Client: The target is a DUF1353 domain-containing protein from unclassified Caudoviricetes: MNVVVGYVDVPQMEPMPFTDRYMTVRDISVKYSIDGDQYHLVIPSGFVTDGASIPMVCWQIIGTPYSPRFIQAAIVHDYMCDNDWEVDLMSIIFRELLKLNNVSNDKAELMYRAVHAYMS

The starting nanobody, numbered sequentially, is: QVQLQESGGGLVQPGGSLRLSCAASGSIDGIWLAGWYRQAPGKQREPVAISESVSNLKYAEPVKGRFTISRDNAQNKVYLQMNSLKPEDTAVYYCWLVARINRVESWGQGTQVTVSS

Predicted complex (target, then binder):
Amino acid sequence: MNVVVGYVDVPQMEPMPFTDRYMTVRDISVKYSIDGDQYHLVIPSGFVTDGASIPMVCWQIIGTPYSPRFIQAAIVHDYMCDNDWEVDLMSIIFRELLKLNNVSNDKAELMYRAVHAYMS
Amino acid sequence: QVQLQESGGGLVQPGGSLRLSCAASGSIDGIWLAGWYRQAPGKQREPVAISESVSNLKYAEPVKGRFTISRDNAQNKVYLQMNSLKPEDTAVYYCWLVARINRVESWGQGTQVTVSS
Repeated sequence: MNVVVGYVDVPQMEPMPFTDRYMTVRDISVKYSIDGDQYHLVIPSGFVTDGASIPMVCWQIIGTPYSPRFIQAAIVHDYMCDNDWEVDLMSIIFRELLKLNNVSNDKAELMYRAVHAYMS
Repeated sequence: QVQLQESGGGLVQPGGSLRLSCAASGSIDGIWLAGWYRQAPGKQREPVAISESVSNLKYAEPVKGRFTISRDNAQNKVYLQMNSLKPEDTAVYYCWLVARINRVESWGQGTQVTVSS
């Protein structure tokens, strides 16, 4: 399948009090197509995340779990995992979001394979 | 959607105790995070206690040693035991919960706690 991410909101997050977690303060829209058909994913405001759906090997590849270049992809992936999205699609969207944030194609592909294997 | 119902508020004298309860209903697939917030007249709502698990409990400094958050994961209930109450604790207390199914926060309607002679 050919997946293209056409639009994604810049995430707006606040730290959750007393914890190492973050919460979205606005909806995050992700607009993508599958073989030309258009889809819209909305991550609601008030979504709480700590990046736990991203395997630790990914953070070893990129150096920090909260890097600005990766946090958008991590939030979207975390939400899709919690809502039982199909593993192939959520892993592809994770890769494409990384590319939109200027992660190299080789590194984004490595990250794709890591999260796909972890979620399988 | 998740709905939260608080109970146990009321009027109490300084030094007294109250126990707040919060029952969660709807499709939640269990409690992930739970907490209590409060809002005094003319102030912003502030966190009081957060439960990240049955044993990982966090408190605002003014309530440490006096308040205890607890939860019953099997019954989807959250509690706040408030001891040694002071007039400064007078506020509307809100139950807050993040359901495991979707990790989205939910709020109760609030219950009034008044500490007065």

Consultant: Every structure and binding outcome here is a prediction from modeled complexes, not a measurement.

Client: What does N102R+R103K+E105I in the binder's CDR3 do?

Consultant: It gives a predicted gain and becomes the baseline. K103 keeps the salt bridge to target D82 and the backbone hydrogen bond to target V48, but loses arginine's bridge to target D78. I105 retains the glutamate's contacts with target M23 and G46, and a hydrophobic side chain may suit that methionine better. R102 remains peripheral. No single mutation can be credited.

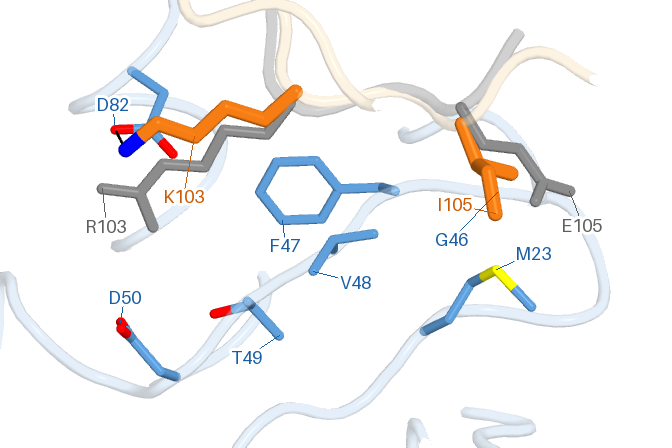
R103K and E105I near target M23, G46, V48 and D82, with old side chains gray, new ones orange and target residues blue. The close-ups each come from a single predicted structure, whose polar contacts are dashed; the discussion ignores those that don't recur across predictions.

Client: And V104N, in the same loop?

Consultant: That is a predicted loss. Valine rests against target G46, whereas asparagine only grazes it, apparently giving up packing without gaining a hydrogen bond.

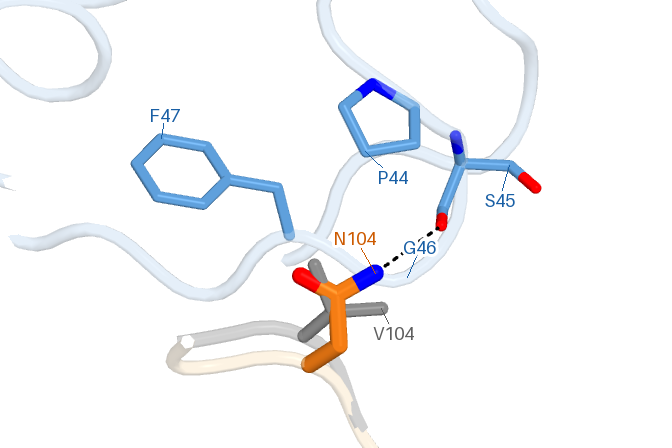
V104N beside target S45, G46 and F47.

Client: How does I50D+R102F+K103Y fare?

Consultant: The predicted loss is large, and no reliable pose emerges. In CDR2, a charge replaces the isoleucine against target F18, while tyrosine cannot reproduce K103's salt bridge to target D82. Either could matter, as could the aromatic ring replacing the lightly engaged R102.

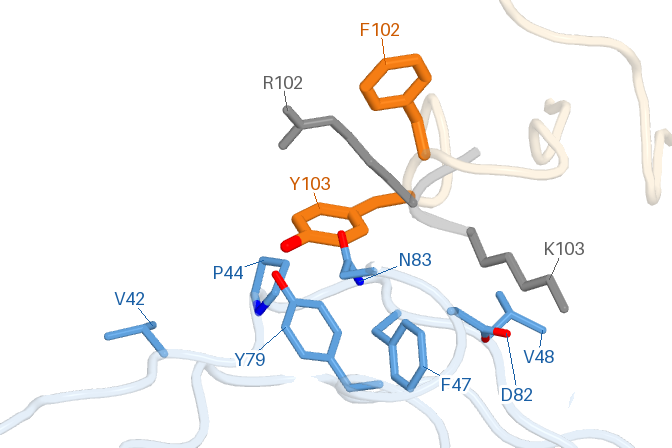
K103Y and R102F overlaid on the baseline pose near target F47, Y79, D82 and N83.

Client: What about Y59F+W96L+K103Y?

Consultant: Again a large predicted loss, with no dependable placement. Binder Y59 only brushes target F18, so the likelier causes are removing the charge at 103 and shrinking CDR3's W96, which lies against target M16.

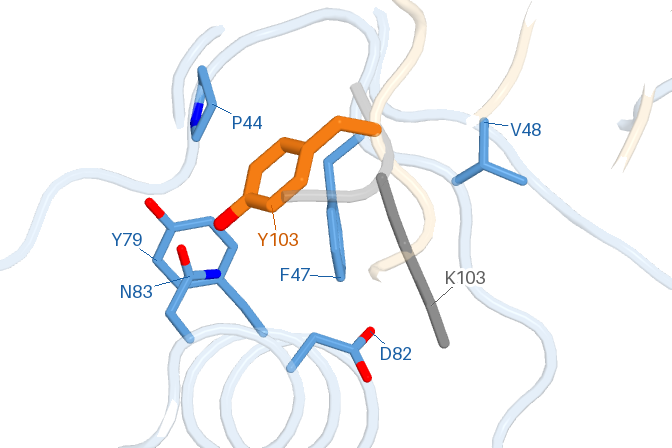
K103Y overlaid on the baseline pose near target F47, V48 and D82.

Client: What happens with I50L+Y59L+V98S?

Consultant: A large predicted loss leaves the binding mode unresolved. Serine takes away the hydrophobic surface that CDR3's V98 presents to target V48, and both leucines reshape the binder near target F18. Their effects cannot be separated.

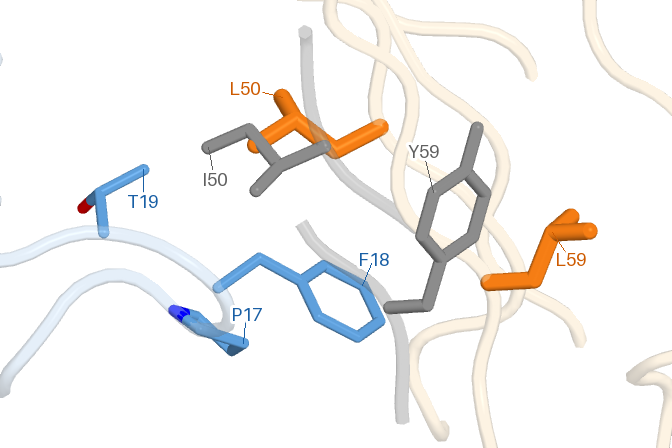
I50L and Y59L near target P17, F18 and T19.

Client: And W96V+V104G+I105N?

Consultant: This variant also shows a large predicted loss, without a trustworthy pose. The original residues pack against target M16, G46 and M23. Each replacement is smaller or more polar, so CDR3 plausibly loses too much nonpolar contact.

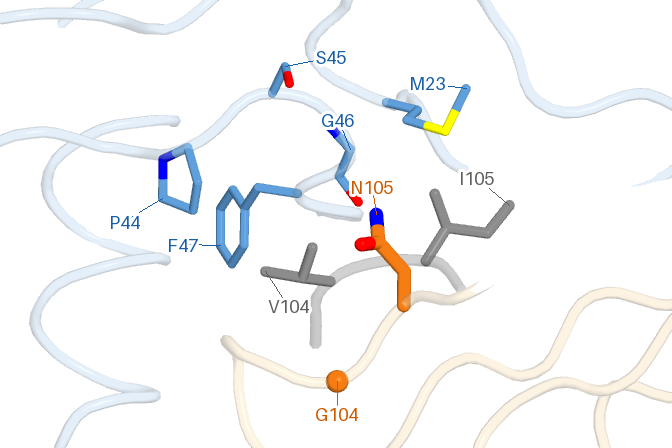
I105N and V104G overlaid on the baseline pose near target M23, G46 and F47.

Client: What does I50V do alone?

Consultant: It brings a predicted gain and is carried forward. Valine, one carbon smaller, still packs against target F18, although binder K58 loses its hydrogen bond to that residue's backbone. The contacts do not explain the improvement.

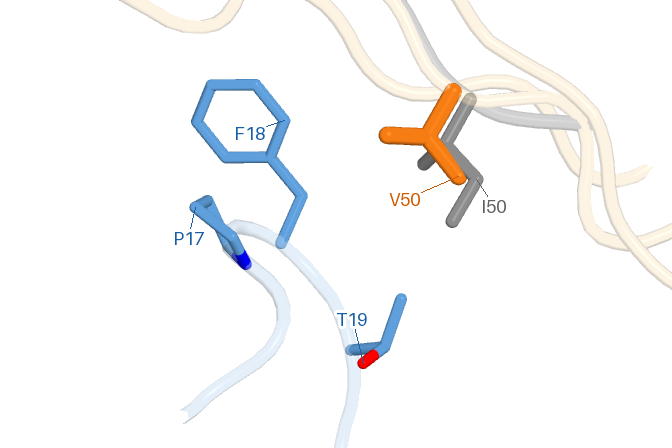
I50V beside target F18 and T19.

Client: How about L33D+E52G+V98P?

Consultant: The result is a large predicted loss, with no convincing pose. Aspartate puts a charge where CDR1's L33 packs against target M16 and R21. Glycine removes the salt bridge from CDR2's E52 to target R21, and proline may distort CDR3 beside target V48.

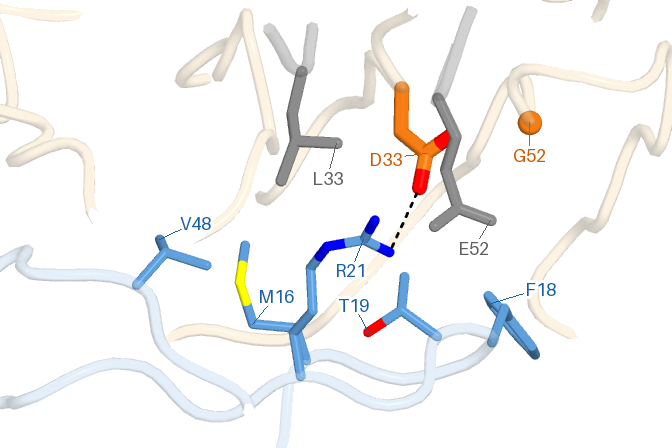
L33D and E52G near target M16, T19 and R21.

Client: And E52T+K58M+I105L?

Consultant: There is a large predicted loss, though most contacts survive. Binder T52 still meets target T19, M58 meets target F18, and L105 meets target M23 and G46. The clear casualty is the salt bridge to target R21, a possible cause that this variant does not isolate.

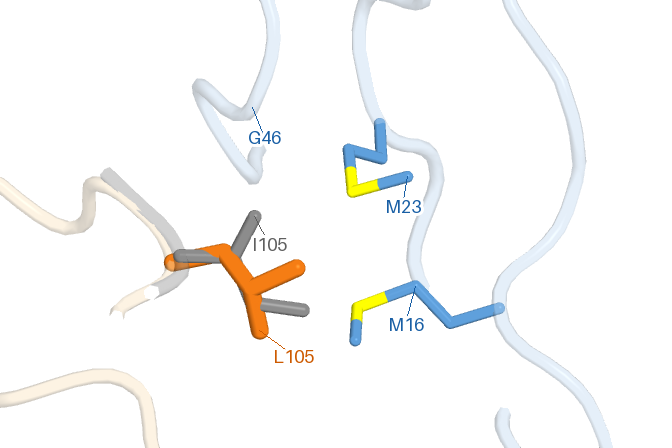
I105L near target M16, M23 and G46.

Client: What comes of V50I+R102G+K103R?

Consultant: A predicted loss, despite more polar contacts. Binder R103 bridges both target D78 and D82, G102's backbone bonds to target D82, and binder K58 regains its hydrogen bond to target F18. Undoing the favorable I50V may contribute, and extra bonds evidently do not guarantee a better prediction.

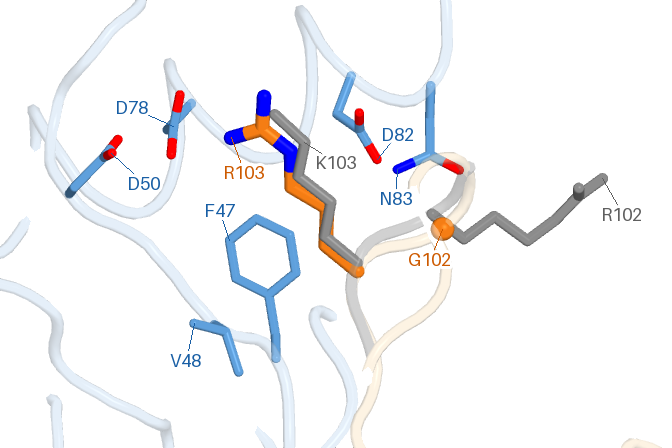
K103R and R102G near target D78, D82 and N83.

Client: Where does L33I+Y59F+K103H land?

Consultant: It comes out as a predicted loss. Binder I33 keeps contact with target R21 but no longer packs on M16. Histidine, usually neutral, offers target D82 a hydrogen bond in place of a salt bridge. Both changes could cost something, while F59 stays marginal to target F18.

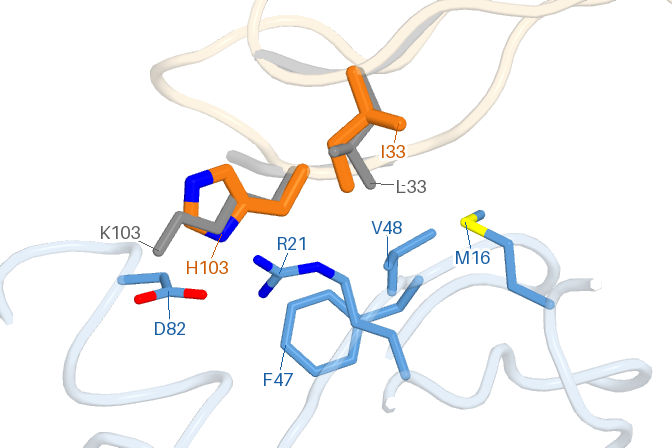
K103H and L33I near target M16, R21 and D82.

Client: What about W32E, in CDR1?

Consultant: The prediction is essentially unchanged, so the baseline stays. Tryptophan packs against target R21 and V48, whereas glutamate forms a salt bridge with R21. The charge pairing seems to offset the lost packing.

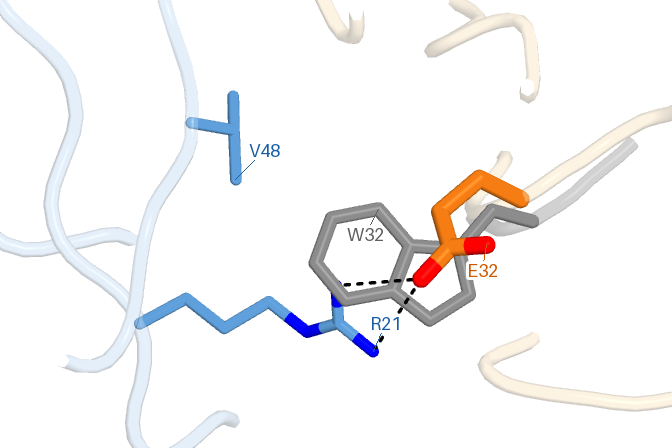
W32E beside target R21 and V48.

Client: And V50S+K58R+Y59W, all in CDR2?

Consultant: Together they produce a predicted loss. S50 still contacts target F18, R58 adds a hydrogen bond to its backbone, and W59 hardly reaches it. Binder Y37 gains contact with target P17, but binder E52 loses its packing on target T19. Serine may be a poorer partner than valine for an aromatic ring.

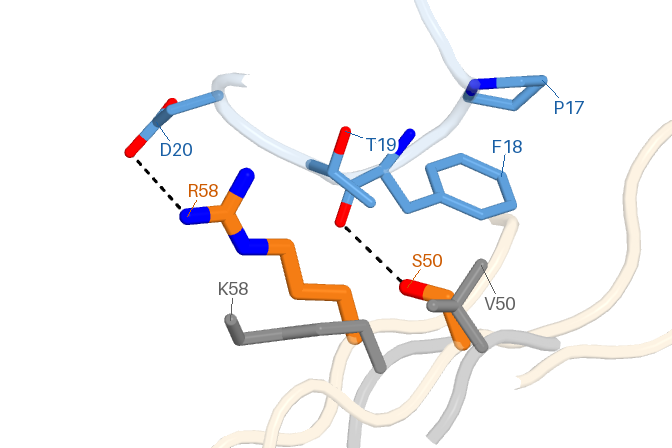
V50S and K58R near target F18 and T19.

Client: How does A99V+K103R+I105E do?

Consultant: It suffers a large predicted loss and has no settled pose. R103 and E105 both made target contacts in the starting design, so neither is inherently incompatible. CDR3's A99 has no consistent target contact, so valine might disturb the loop's shape, or the reversions may fit this baseline poorly.

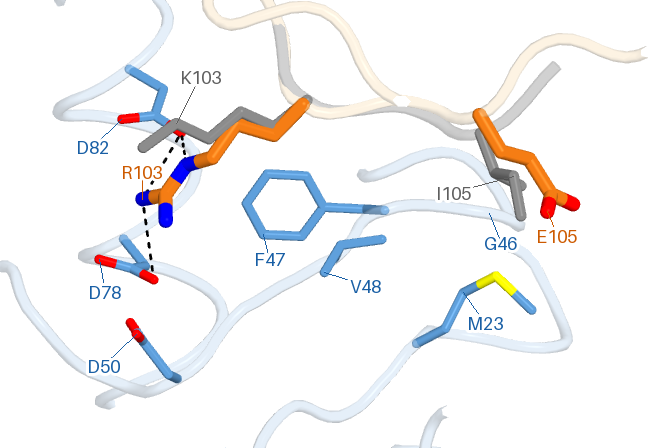
K103R and I105E near target M23, G46, D78 and D82.

Client: What about V50L+E52I+K103A?

Consultant: The models give a large predicted loss and no credible placement. The binder gives up the charges that pair with target R21 and D82, and puts a bulkier residue against target F18. Losing both salt bridges is a plausible explanation.

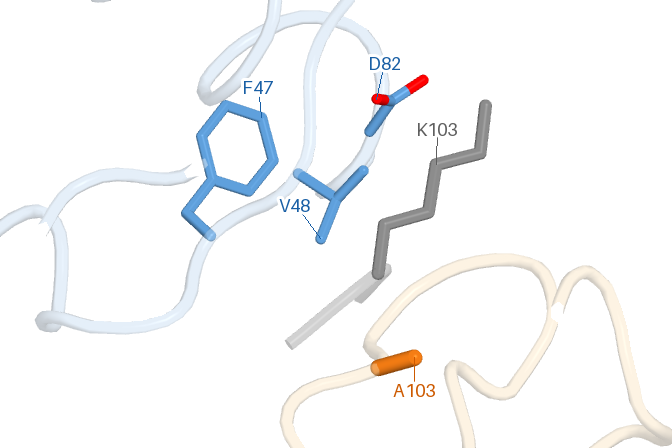
K103A overlaid on the baseline pose near target F47, V48 and D82.

Client: And L33T+V104I+I105L?

Consultant: That yields a large predicted loss. Binder T33 only skims target M16 and R21, and L105 keeps its backbone bond to target G46 but stops packing there. New contacts from I104 to target F47, binder W32 to target D50 and binder Y37 to target P17 apparently fail to compensate.

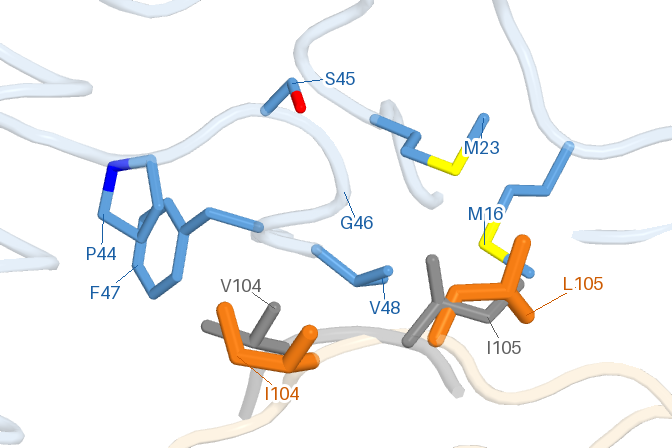
I105L and V104I near target M23, G46 and F47.

Client: What does W32E+A99P+V104N do?

Consultant: It delivers a predicted gain and becomes the baseline. Binder E32 packs against target R21 and forms a salt bridge with it. N104 now hydrogen-bonds to the backbone of target S45 and packs against G46 and F47, while binder R102 gains hydrogen bonds to target D82 and packing on N83.

Alone, W32E is neutral and V104N is a predicted loss on an earlier baseline. P99 makes no steady target contact, but its rigid ring may shape CDR3 so that asparagine fits. That is an inference, since A99P never appears alone.

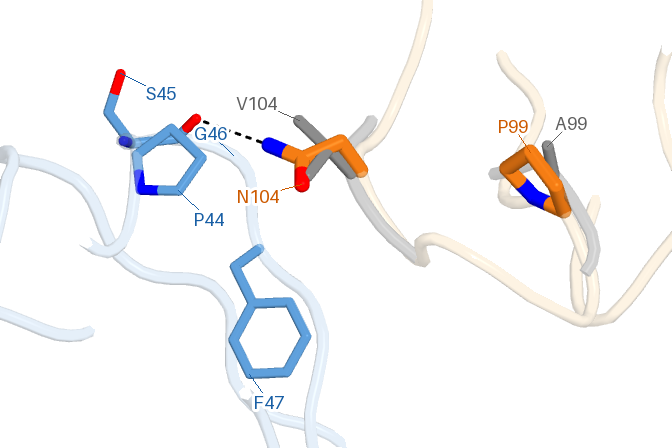
V104N and A99P with target S45, G46 and F47.

Client: Which design is best overall?

Consultant: This last variant, combining W32E+I50V+A99P+N102R+R103K+V104N+E105I. It shows a large predicted gain over the start, with moderate confidence in the modeled interface.

Its sequence is: QVQLQESGGGLVQPGGSLRLSCAASGSIDGIELAGWYRQAPGKQREPVAVSESVSNLKYAEPVKGRFTISRDNAQNKVYLQMNSLKPEDTAVYYCWLVPRIRKNISWGQGTQVTVSS

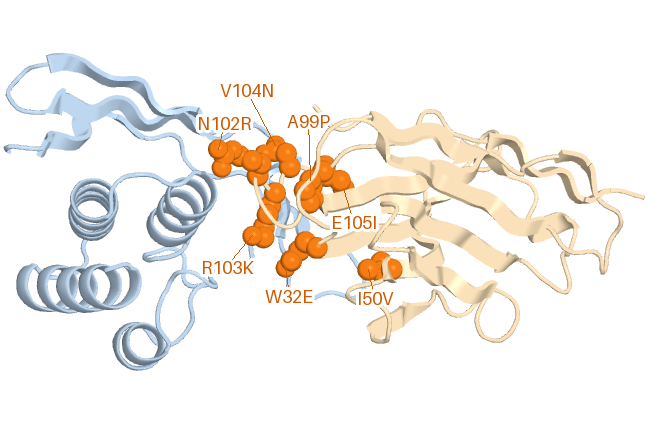
The final complex, with the target pale blue, the binder pale orange and side chains differing from the start as orange spheres.

Client: What does this target want from a binder?

Consultant: The predictions favor a CDR3 that pairs backbone to backbone with target G46 and V48, through binder positions 105 and 103. They also favor positive charges facing the target's acidic residues: in the final model, K103 pairs with target D82, and R102 reaches target N83 and D84. Hydrophobic I105 suits target M23, while N104 appears useful only in the right loop context.

Elsewhere, the favored pattern is nonpolar packing, with binder L33 and W96 against target M16, V98 against target V48, and a compact V50 against target F18, which binder P47, K58 and A60 also contact. Target R21 takes an acidic partner, supplied by E32 in the final model, where E52 packs against target T19.

The changes to avoid are removing the charge at binder 103 or 52, shrinking W96, replacing L33 or V98, and putting polar residues at 50. Each accompanies predicted losses, but always alongside other mutations, so these cautions are less certain than the single-mutation preference for valine over isoleucine at 50.